The target was the gas vesicle protein GvpR from Bacillales, with this sequence: MEIKKIIGNATDFFNEYVAPVHKITAVEKQEHNGWMLTIEVIEEKEYMKKYAKDEMIGVYEVCLNQEKEITSYKRRDIRYRSAIDPGV

The starting design was a minibinder of 94 residues: SLRIKYIKIRIVIRNKANPNDVDIRDFKFDSVAWALDVVEILPMFGIDKNKEVKVEVEVEPAGDEPSEEDLADAEAVRQFLLQKFKERIEELLQ

Predicted starting complex, target first:
Amino acid sequence: MEIKKIIGNATDFFNEYVAPVHKITAVEKQEHNGWMLTIEVIEEKEYMKKYAKDEMIGVYEVCLNQEKEITSYKRRDIRYRSAIDPGV
Amino acid sequence: SLRIKYIKIRIVIRNKANPNDVDIRDFKFDSVAWALDVVEILPMFGIDKNKEVKVEVEVEPAGDEPSEEDLADAEAVRQFLLQKFKERIEELLQ
Repeated sequence: MEIKKIIGNATDFFNEYVAPVHKITAVEKQEHNGWMLTIEVIEEKEYMKKYAKDEMIGVYEVCLNQEKEITSYKRRDIRYRSAIDPGV
Repeated sequence: SLRIKYIKIRIVIRNKANPNDVDIRDFKFDSVAWALDVVEILPMFGIDKNKEVKVEVEVEPAGDEPSEEDLADAEAVRQFLLQKFKERIEELLQ
């Protein structure tokens, strides 16, 4: 049940302040009972809708404290969604 | 009784219709209870009959020089978790 709270808190934070969560690709328990999540969102930019169906994925690292509150987040990477398909 | 340094779980989900579509979920914890929570939330990952799923589990006992009993216990935990994932995934793939 605790993992659902961590995921839920991060999801709620992203829905309100960042963008709707597309995937949570990693959950790691940190020292001092903190947490780190890797979260992907679809970056919905008007210019991408205009030019193609190629969506961009923002990859975020998100930290939570022992109370399961968001303490920081950062976008680690951004890529075209289709860039994963070729050759992997 | 077993003290755990870490449990690592990797879940690899491949789309049968599009093999280039690989979805990987990674987890790292220090207790079996956290790992069992992952078994419970598996439905959130979009696993269905169109997917192939592989689960990898690593269990590392605490301490610098684990005993043979600690190593055997860690292996037992690893096999226990693999069986729980297998059972849950089979339910989802039906």

Nothing was measured in a lab: the structures and the effect of every edit were computed predictions.

The site had two parts. The binder's second strand paired with a target strand running from K23 to K29, through backbone hydrogen bonds from binder D26 and K28. Along this seam, binder D23, K28 and D30 formed salt bridges with target K23, E28 and K29, respectively. Beside it, the binder's first helix met the target's N-terminal residues, M1 to K4, and target W35. Each step below edited the current lead, the best binder up to that point, which at first was the starting design.

The first step combined D23P and R25Y, both in the binder's second strand, and predicted affinity decreased sharply. Binder D23 had formed a salt bridge with target K23, while binder R25 had lain against target K23 and T25 and hydrogen-bonded to the backbone of target I24. The variant could not be placed reliably on the target. Proline removes the charge and generally suits strands poorly, but its effect could not be separated from that of the tyrosine.

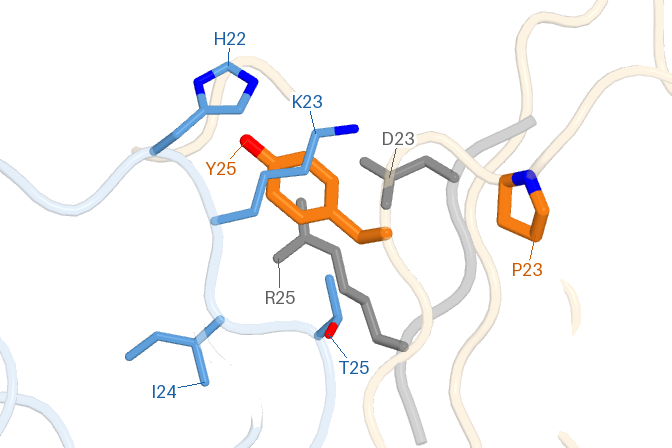
D23P and R25Y are laid onto the earlier design's pose near target K23, I24 and T25, with old side chains in gray, new ones in orange and target residues in blue. The close-ups each come from a single predicted structure, whose polar contacts are dashed; the description keeps to bonds found in a majority of the models.

D37V, in the binder's first helix, caused a large decrease in predicted affinity. The aspartate had hydrogen-bonded to the backbone of target M1 and rested against target I3. A valine side chain cannot make that bond, and its branching is unfavorable in helices. Either might have mattered, though there was no dependable model of the new complex to inspect.

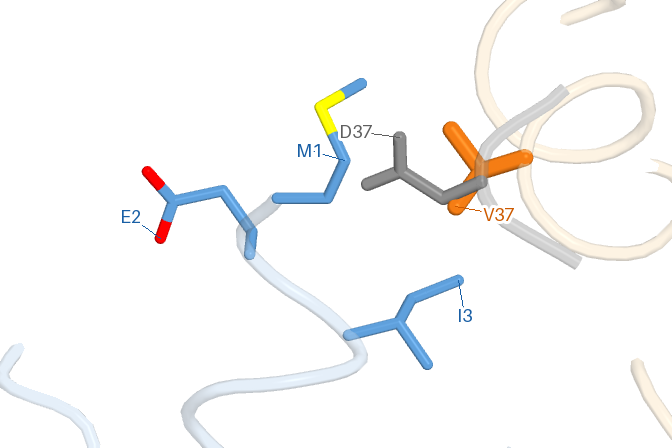
D37V is shown with target M1, E2 and I3.

Next came K28Y in the second strand together with D37G in the helix. Predicted affinity decreased steeply, and the binder's placement became uncertain. Tyrosine removed the charge that had paired with target E28, and glycine removed the side chain that had reached target M1 and I3. With both parts of the site disturbed, neither edit could be singled out.

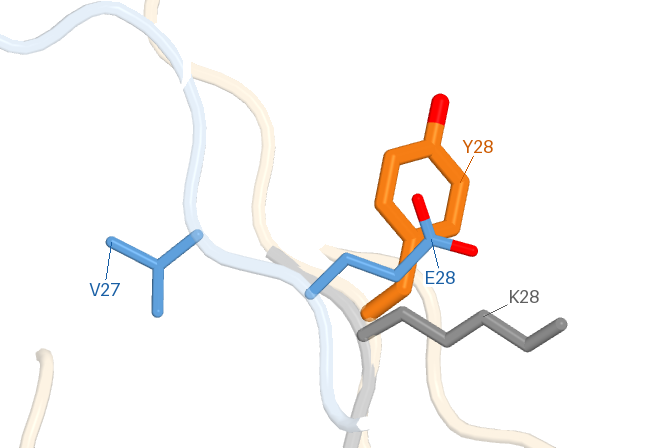
K28Y is shown beside target V27 and E28.

With F29R, in the second strand, predicted affinity decreased greatly. The phenylalanine had nestled against target I3 and W35, a hydrophobic patch. No trustworthy arrangement emerged for the arginine variant. A likely reason is that burying a charge against nonpolar groups strips away its water and offers little in return.

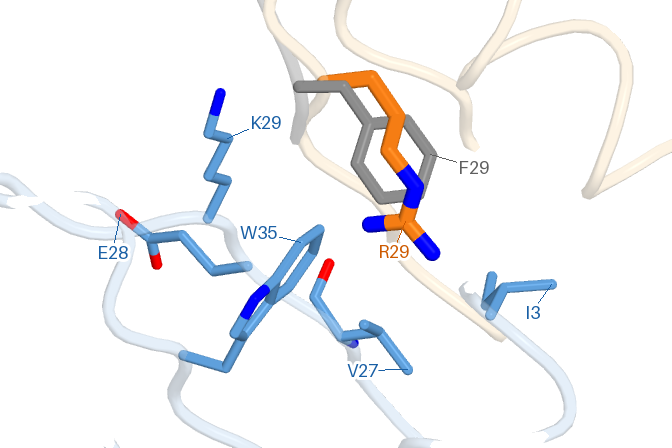
F29R is laid onto the earlier design's pose among target I3, V27, E28, K29 and W35.

R25G, on the same strand, decreased predicted affinity. Glycine only grazed target T25, giving up the arginine's contact with target K23 and its hydrogen bond to the backbone of target I24. Binder E40 and I41 gained contact with target M1, but this did not make up the difference. The arginine therefore seemed useful even though its positive charge sat near that of target K23.

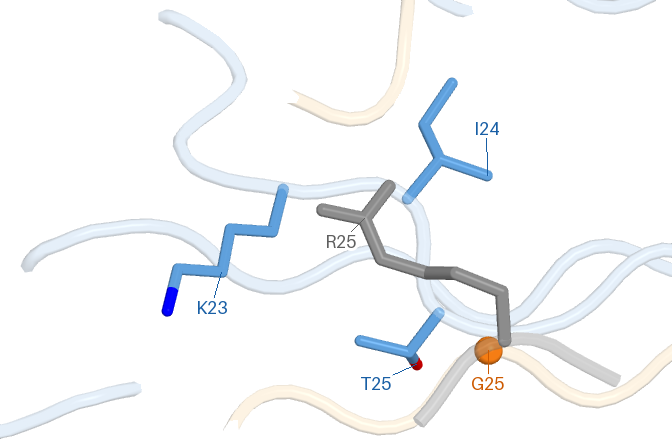
R25G is shown with target K23, I24 and T25.

The helix edit D37W left predicted affinity about the same, and it was not kept. Tryptophan lost the hydrogen bond to the target's backbone but spread across target M1, E2 and I3, while binder F29 lost contact with target I3. The broad ring may have supplied enough surface contact to offset those losses.

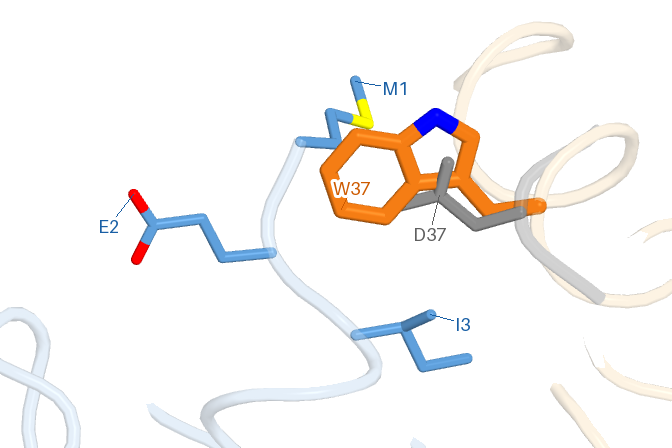
D37W is shown against target M1, E2 and I3.

Pairing F29L with D37L produced a large decrease in predicted affinity. Binder L29 still touched target W35, and binder L37 and E40 touched target M1. However, neither leucine reached target I3, and the hydrogen bond from position 37 was gone. This step alone could not show which edit was responsible.

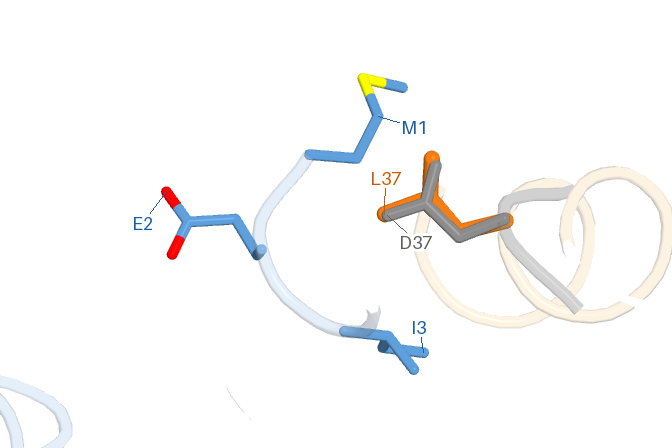
D37L, one edit of the pair, is shown with target M1, E2 and I3.

When D23L was made in the second strand, predicted affinity decreased sharply. Leucine is close to aspartate in shape but has no charge, so it could not keep the salt bridge with target K23. That loss was a plausible cause, although the modelled complex was too uncertain to reveal new contacts.

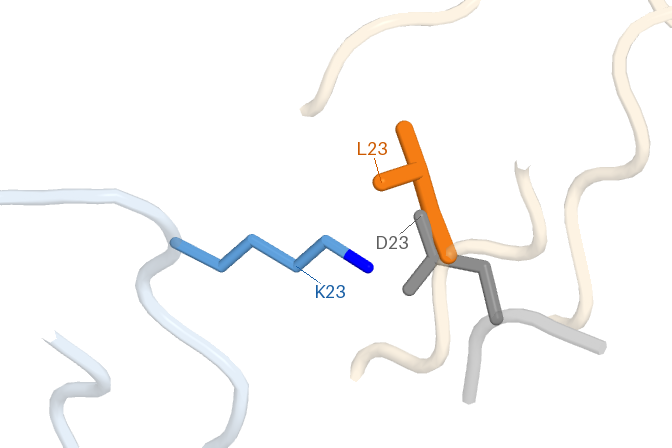
D23L is shown next to target K23.

D37L on its own greatly decreased predicted affinity, leaving no reliable binding geometry. This edit was thus enough to account for the result of the double leucine variant. Like valine, leucine could not replace the aspartate's hydrogen bond to target M1, and it perhaps lacked the surface with which tryptophan had compensated.

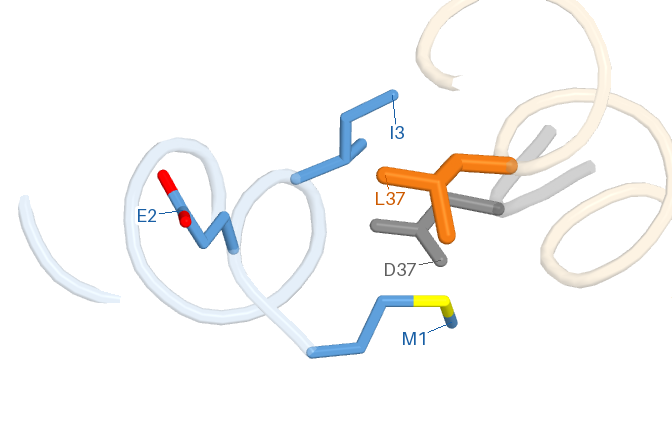
The single edit D37L is shown near target M1, E2 and I3.

F29L on its own increased predicted affinity, and this variant became the current lead. Leucine lay against target I3 and W35, just as phenylalanine had, so the contacts did not explain the gain. A smaller, more flexible hydrophobic side chain may simply have fitted the patch better. The same edit had been part of a much weaker pair, which shows how one change can mask another.

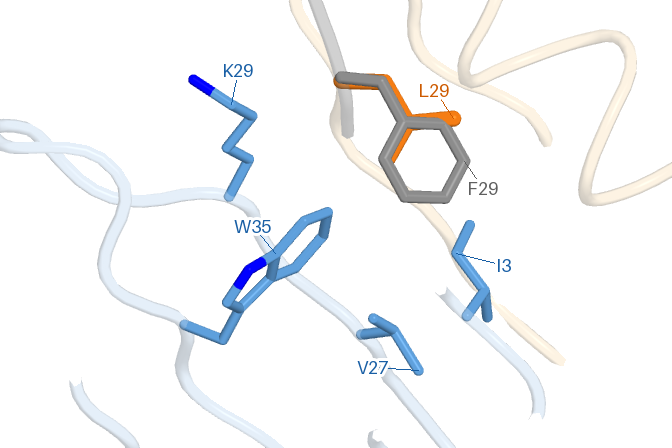
F29L is shown among target I3, V27, K29 and W35.

On the lead carrying L29, D37R brought a steep decrease in predicted affinity. In this lead, binder D37 had touched target M1 and I3 and hydrogen-bonded to the backbone of target E2 and I3. The arginine variant had no well-defined position on the target. Backbone NH groups at the start of a helix commonly welcome a carboxylate, and arginine, a positively charged hydrogen bond donor, was probably a poor match for them.

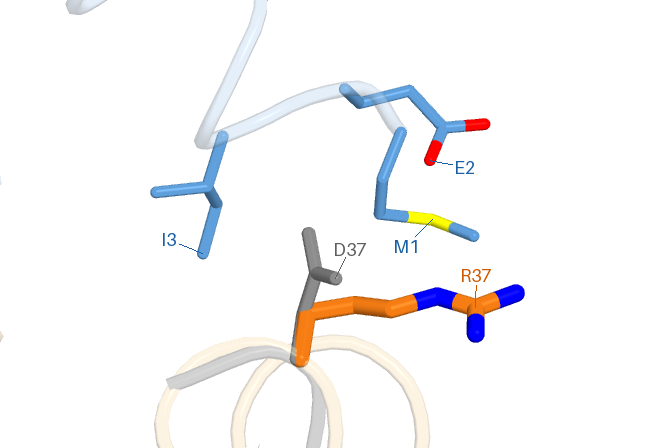
D37R is shown with target M1, E2 and I3.

Two loop edits, N20G and D30N, together decreased predicted affinity. Binder N20 had made no lasting contact with the target, and glycine there merely brushed target P86. Binder D30 had formed a salt bridge with target K29, whereas the neutral asparagine hardly reached that lysine. The lost charge pair was the more obvious explanation, but added flexibility from glycine could not be excluded.

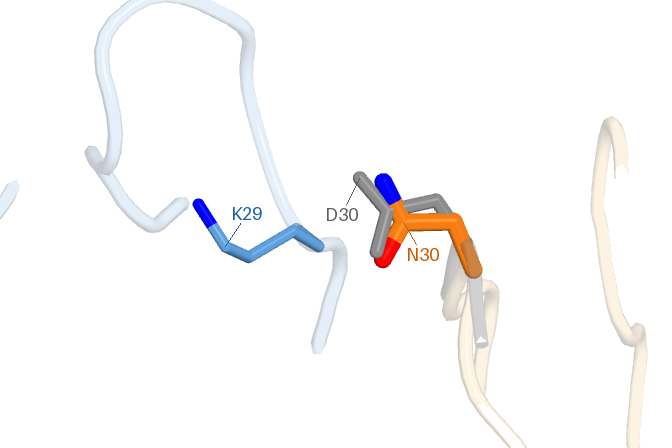
D30N is shown beside target K29.

The next step joined K28N in the strand with E40V in the helix, and predicted affinity decreased by a wide margin. Binder N28 kept the backbone hydrogen bonds to target V27 and K29 and still touched target E28, but it made no salt bridge. Binder V40 rested on target M1, as the glutamate had. The visible loss was at position 28, although both edits could have contributed.

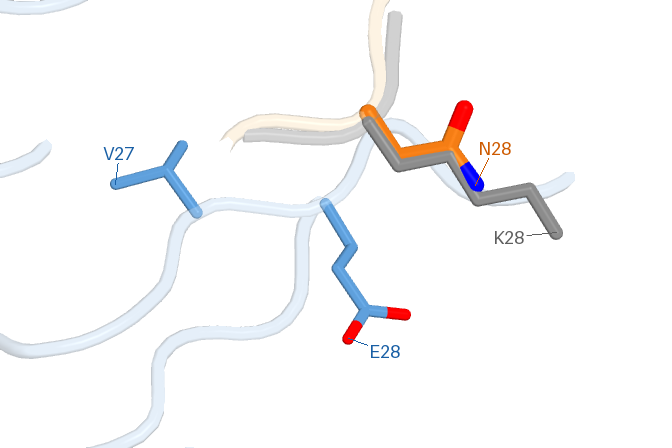
K28N is shown with target V27 and E28.

K28Y, this time alone, led to a large decrease in predicted affinity. Tyrosine preserved the backbone pairing with target V27 and K29 and the contact with target E28, while the salt bridge disappeared. Together with the asparagine variant, this suggested that filling the space beside target E28 was not enough and that the positive charge mattered.

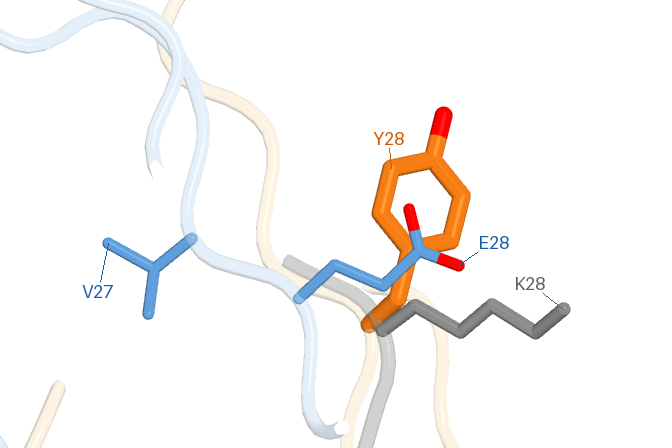
The single edit K28Y is shown near target V27 and E28.

After D26Q in the strand and W34H in the helix, predicted affinity was essentially unchanged, and the current lead stayed in place. Binder Q26 kept the hydrogen bonds to target T25 and V27, which ran between backbones and needed no particular side chain. Binder W34 had touched target E2, I3, K29 and W35; histidine lost the K29 contact but added a hydrogen bond to E2. Binder I41 also lost contact with target K4. Gains and losses may have balanced, or all may have been small.

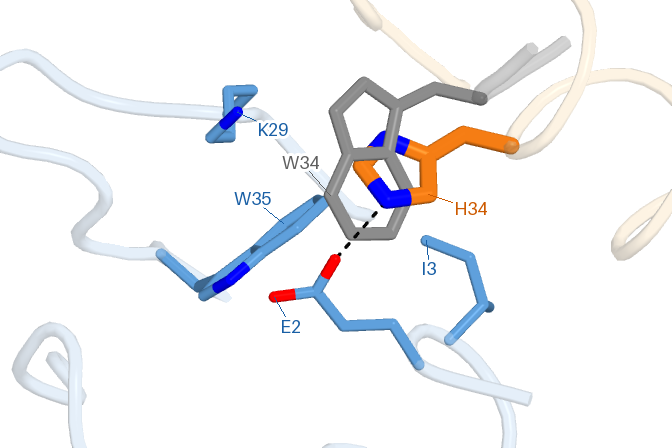
W34H is shown among target E2, I3, K29 and W35.

With W34L in the helix, predicted affinity increased, giving a new lead that carried both L29 and L34. Leucine kept the contacts with target E2, I3 and W35 but no longer reached target K29. Meanwhile, binder D37 lost its hydrogen bond to the backbone of target E2 and its packing against target I3. These losses did not explain the improvement. One possibility is that leucine sat more comfortably on the hydrophobic patch than the bulky tryptophan.

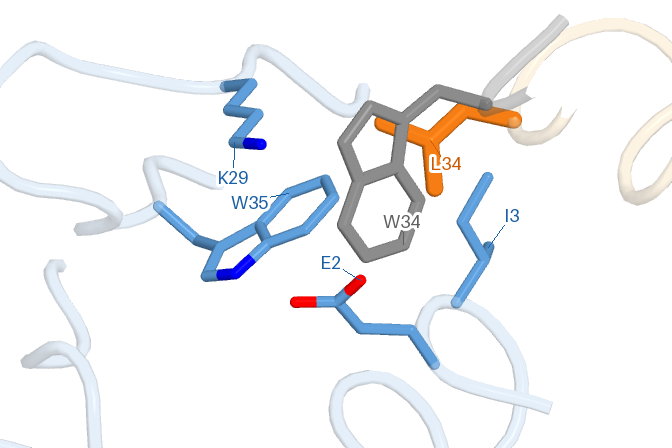
W34L is shown with target E2, I3, K29 and W35.

D23W, made in the second strand of this lead, decreased predicted affinity. Tryptophan lay against target K23 without forming a salt bridge, and binder I41 gained contact with target I3. As with leucine earlier, an uncharged side chain seemed unable to replace an acid opposite this lysine.

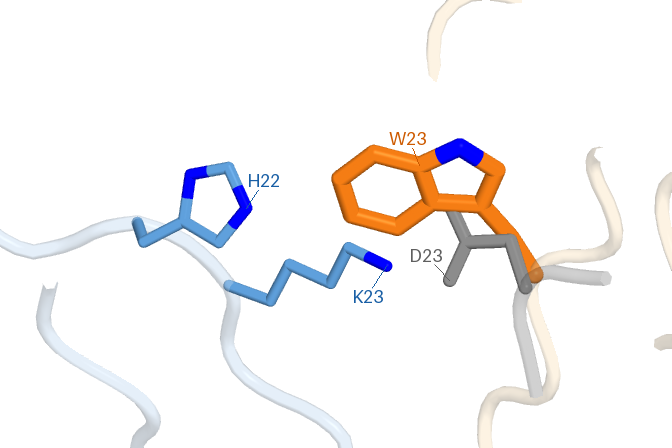
D23W is shown beside target H22 and K23.

Combining D37E in the helix with E60R in the third strand increased predicted affinity, and both edits entered the current lead. Binder D37 had been left touching only target M1. The longer glutamate touched target M1 and E2 and hydrogen-bonded to the backbone of target E2 and I3, despite lying near the negative charge of E2. Position 60 made no persistent target contact before or after. The glutamate's extra reach was a reasonable explanation, but neither edit was tested alone, so the gain belonged to the pair.

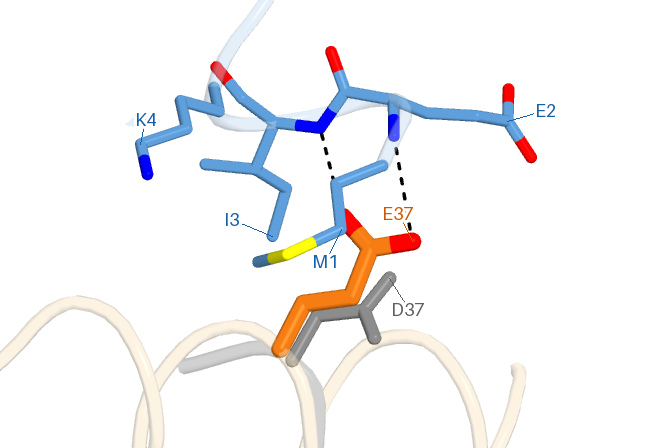
D37E is shown with target M1, E2, I3 and K4.

This variant was the best overall, carrying F29L, W34L, D37E and E60R. Its predicted affinity was far higher than that of the starting design, and its interface was modelled with confidence.

Its sequence was: SLRIKYIKIRIVIRNKANPNDVDIRDFKLDSVALALEVVEILPMFGIDKNKEVKVEVEVRPAGDEPSEEDLADAEAVRQFLLQKFKERIEELLQ

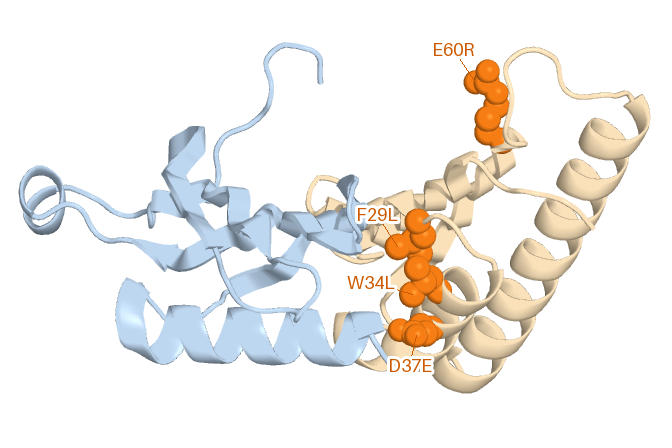
The whole final complex is shown with the target in pale blue, the binder in pale orange and the side chains that differ from the start as orange spheres.

Taken together, the predictions favored a binder strand that paired with the target's backbone through positions 26 and 28 and matched the charges along it: binder D23 opposite target K23, binder K28 opposite target E28 and, less certainly, binder D30 opposite target K29. Every variant that removed one of these charges had lower predicted affinity. Binder R25 was preferred to glycine, and binder F27 covered target V27, though it was never varied.

At the hydrophobic patch formed by target I3 and W35, the predictions favored leucine over the original aromatic residues at binder positions 29 and 34, and strongly disfavored arginine at 29. At position 37 they favored an acidic side chain able to reach the backbone at the start of the target's helix, with glutamate present in the best design. Tryptophan was tolerated there, whereas valine, leucine and arginine were side chains to avoid.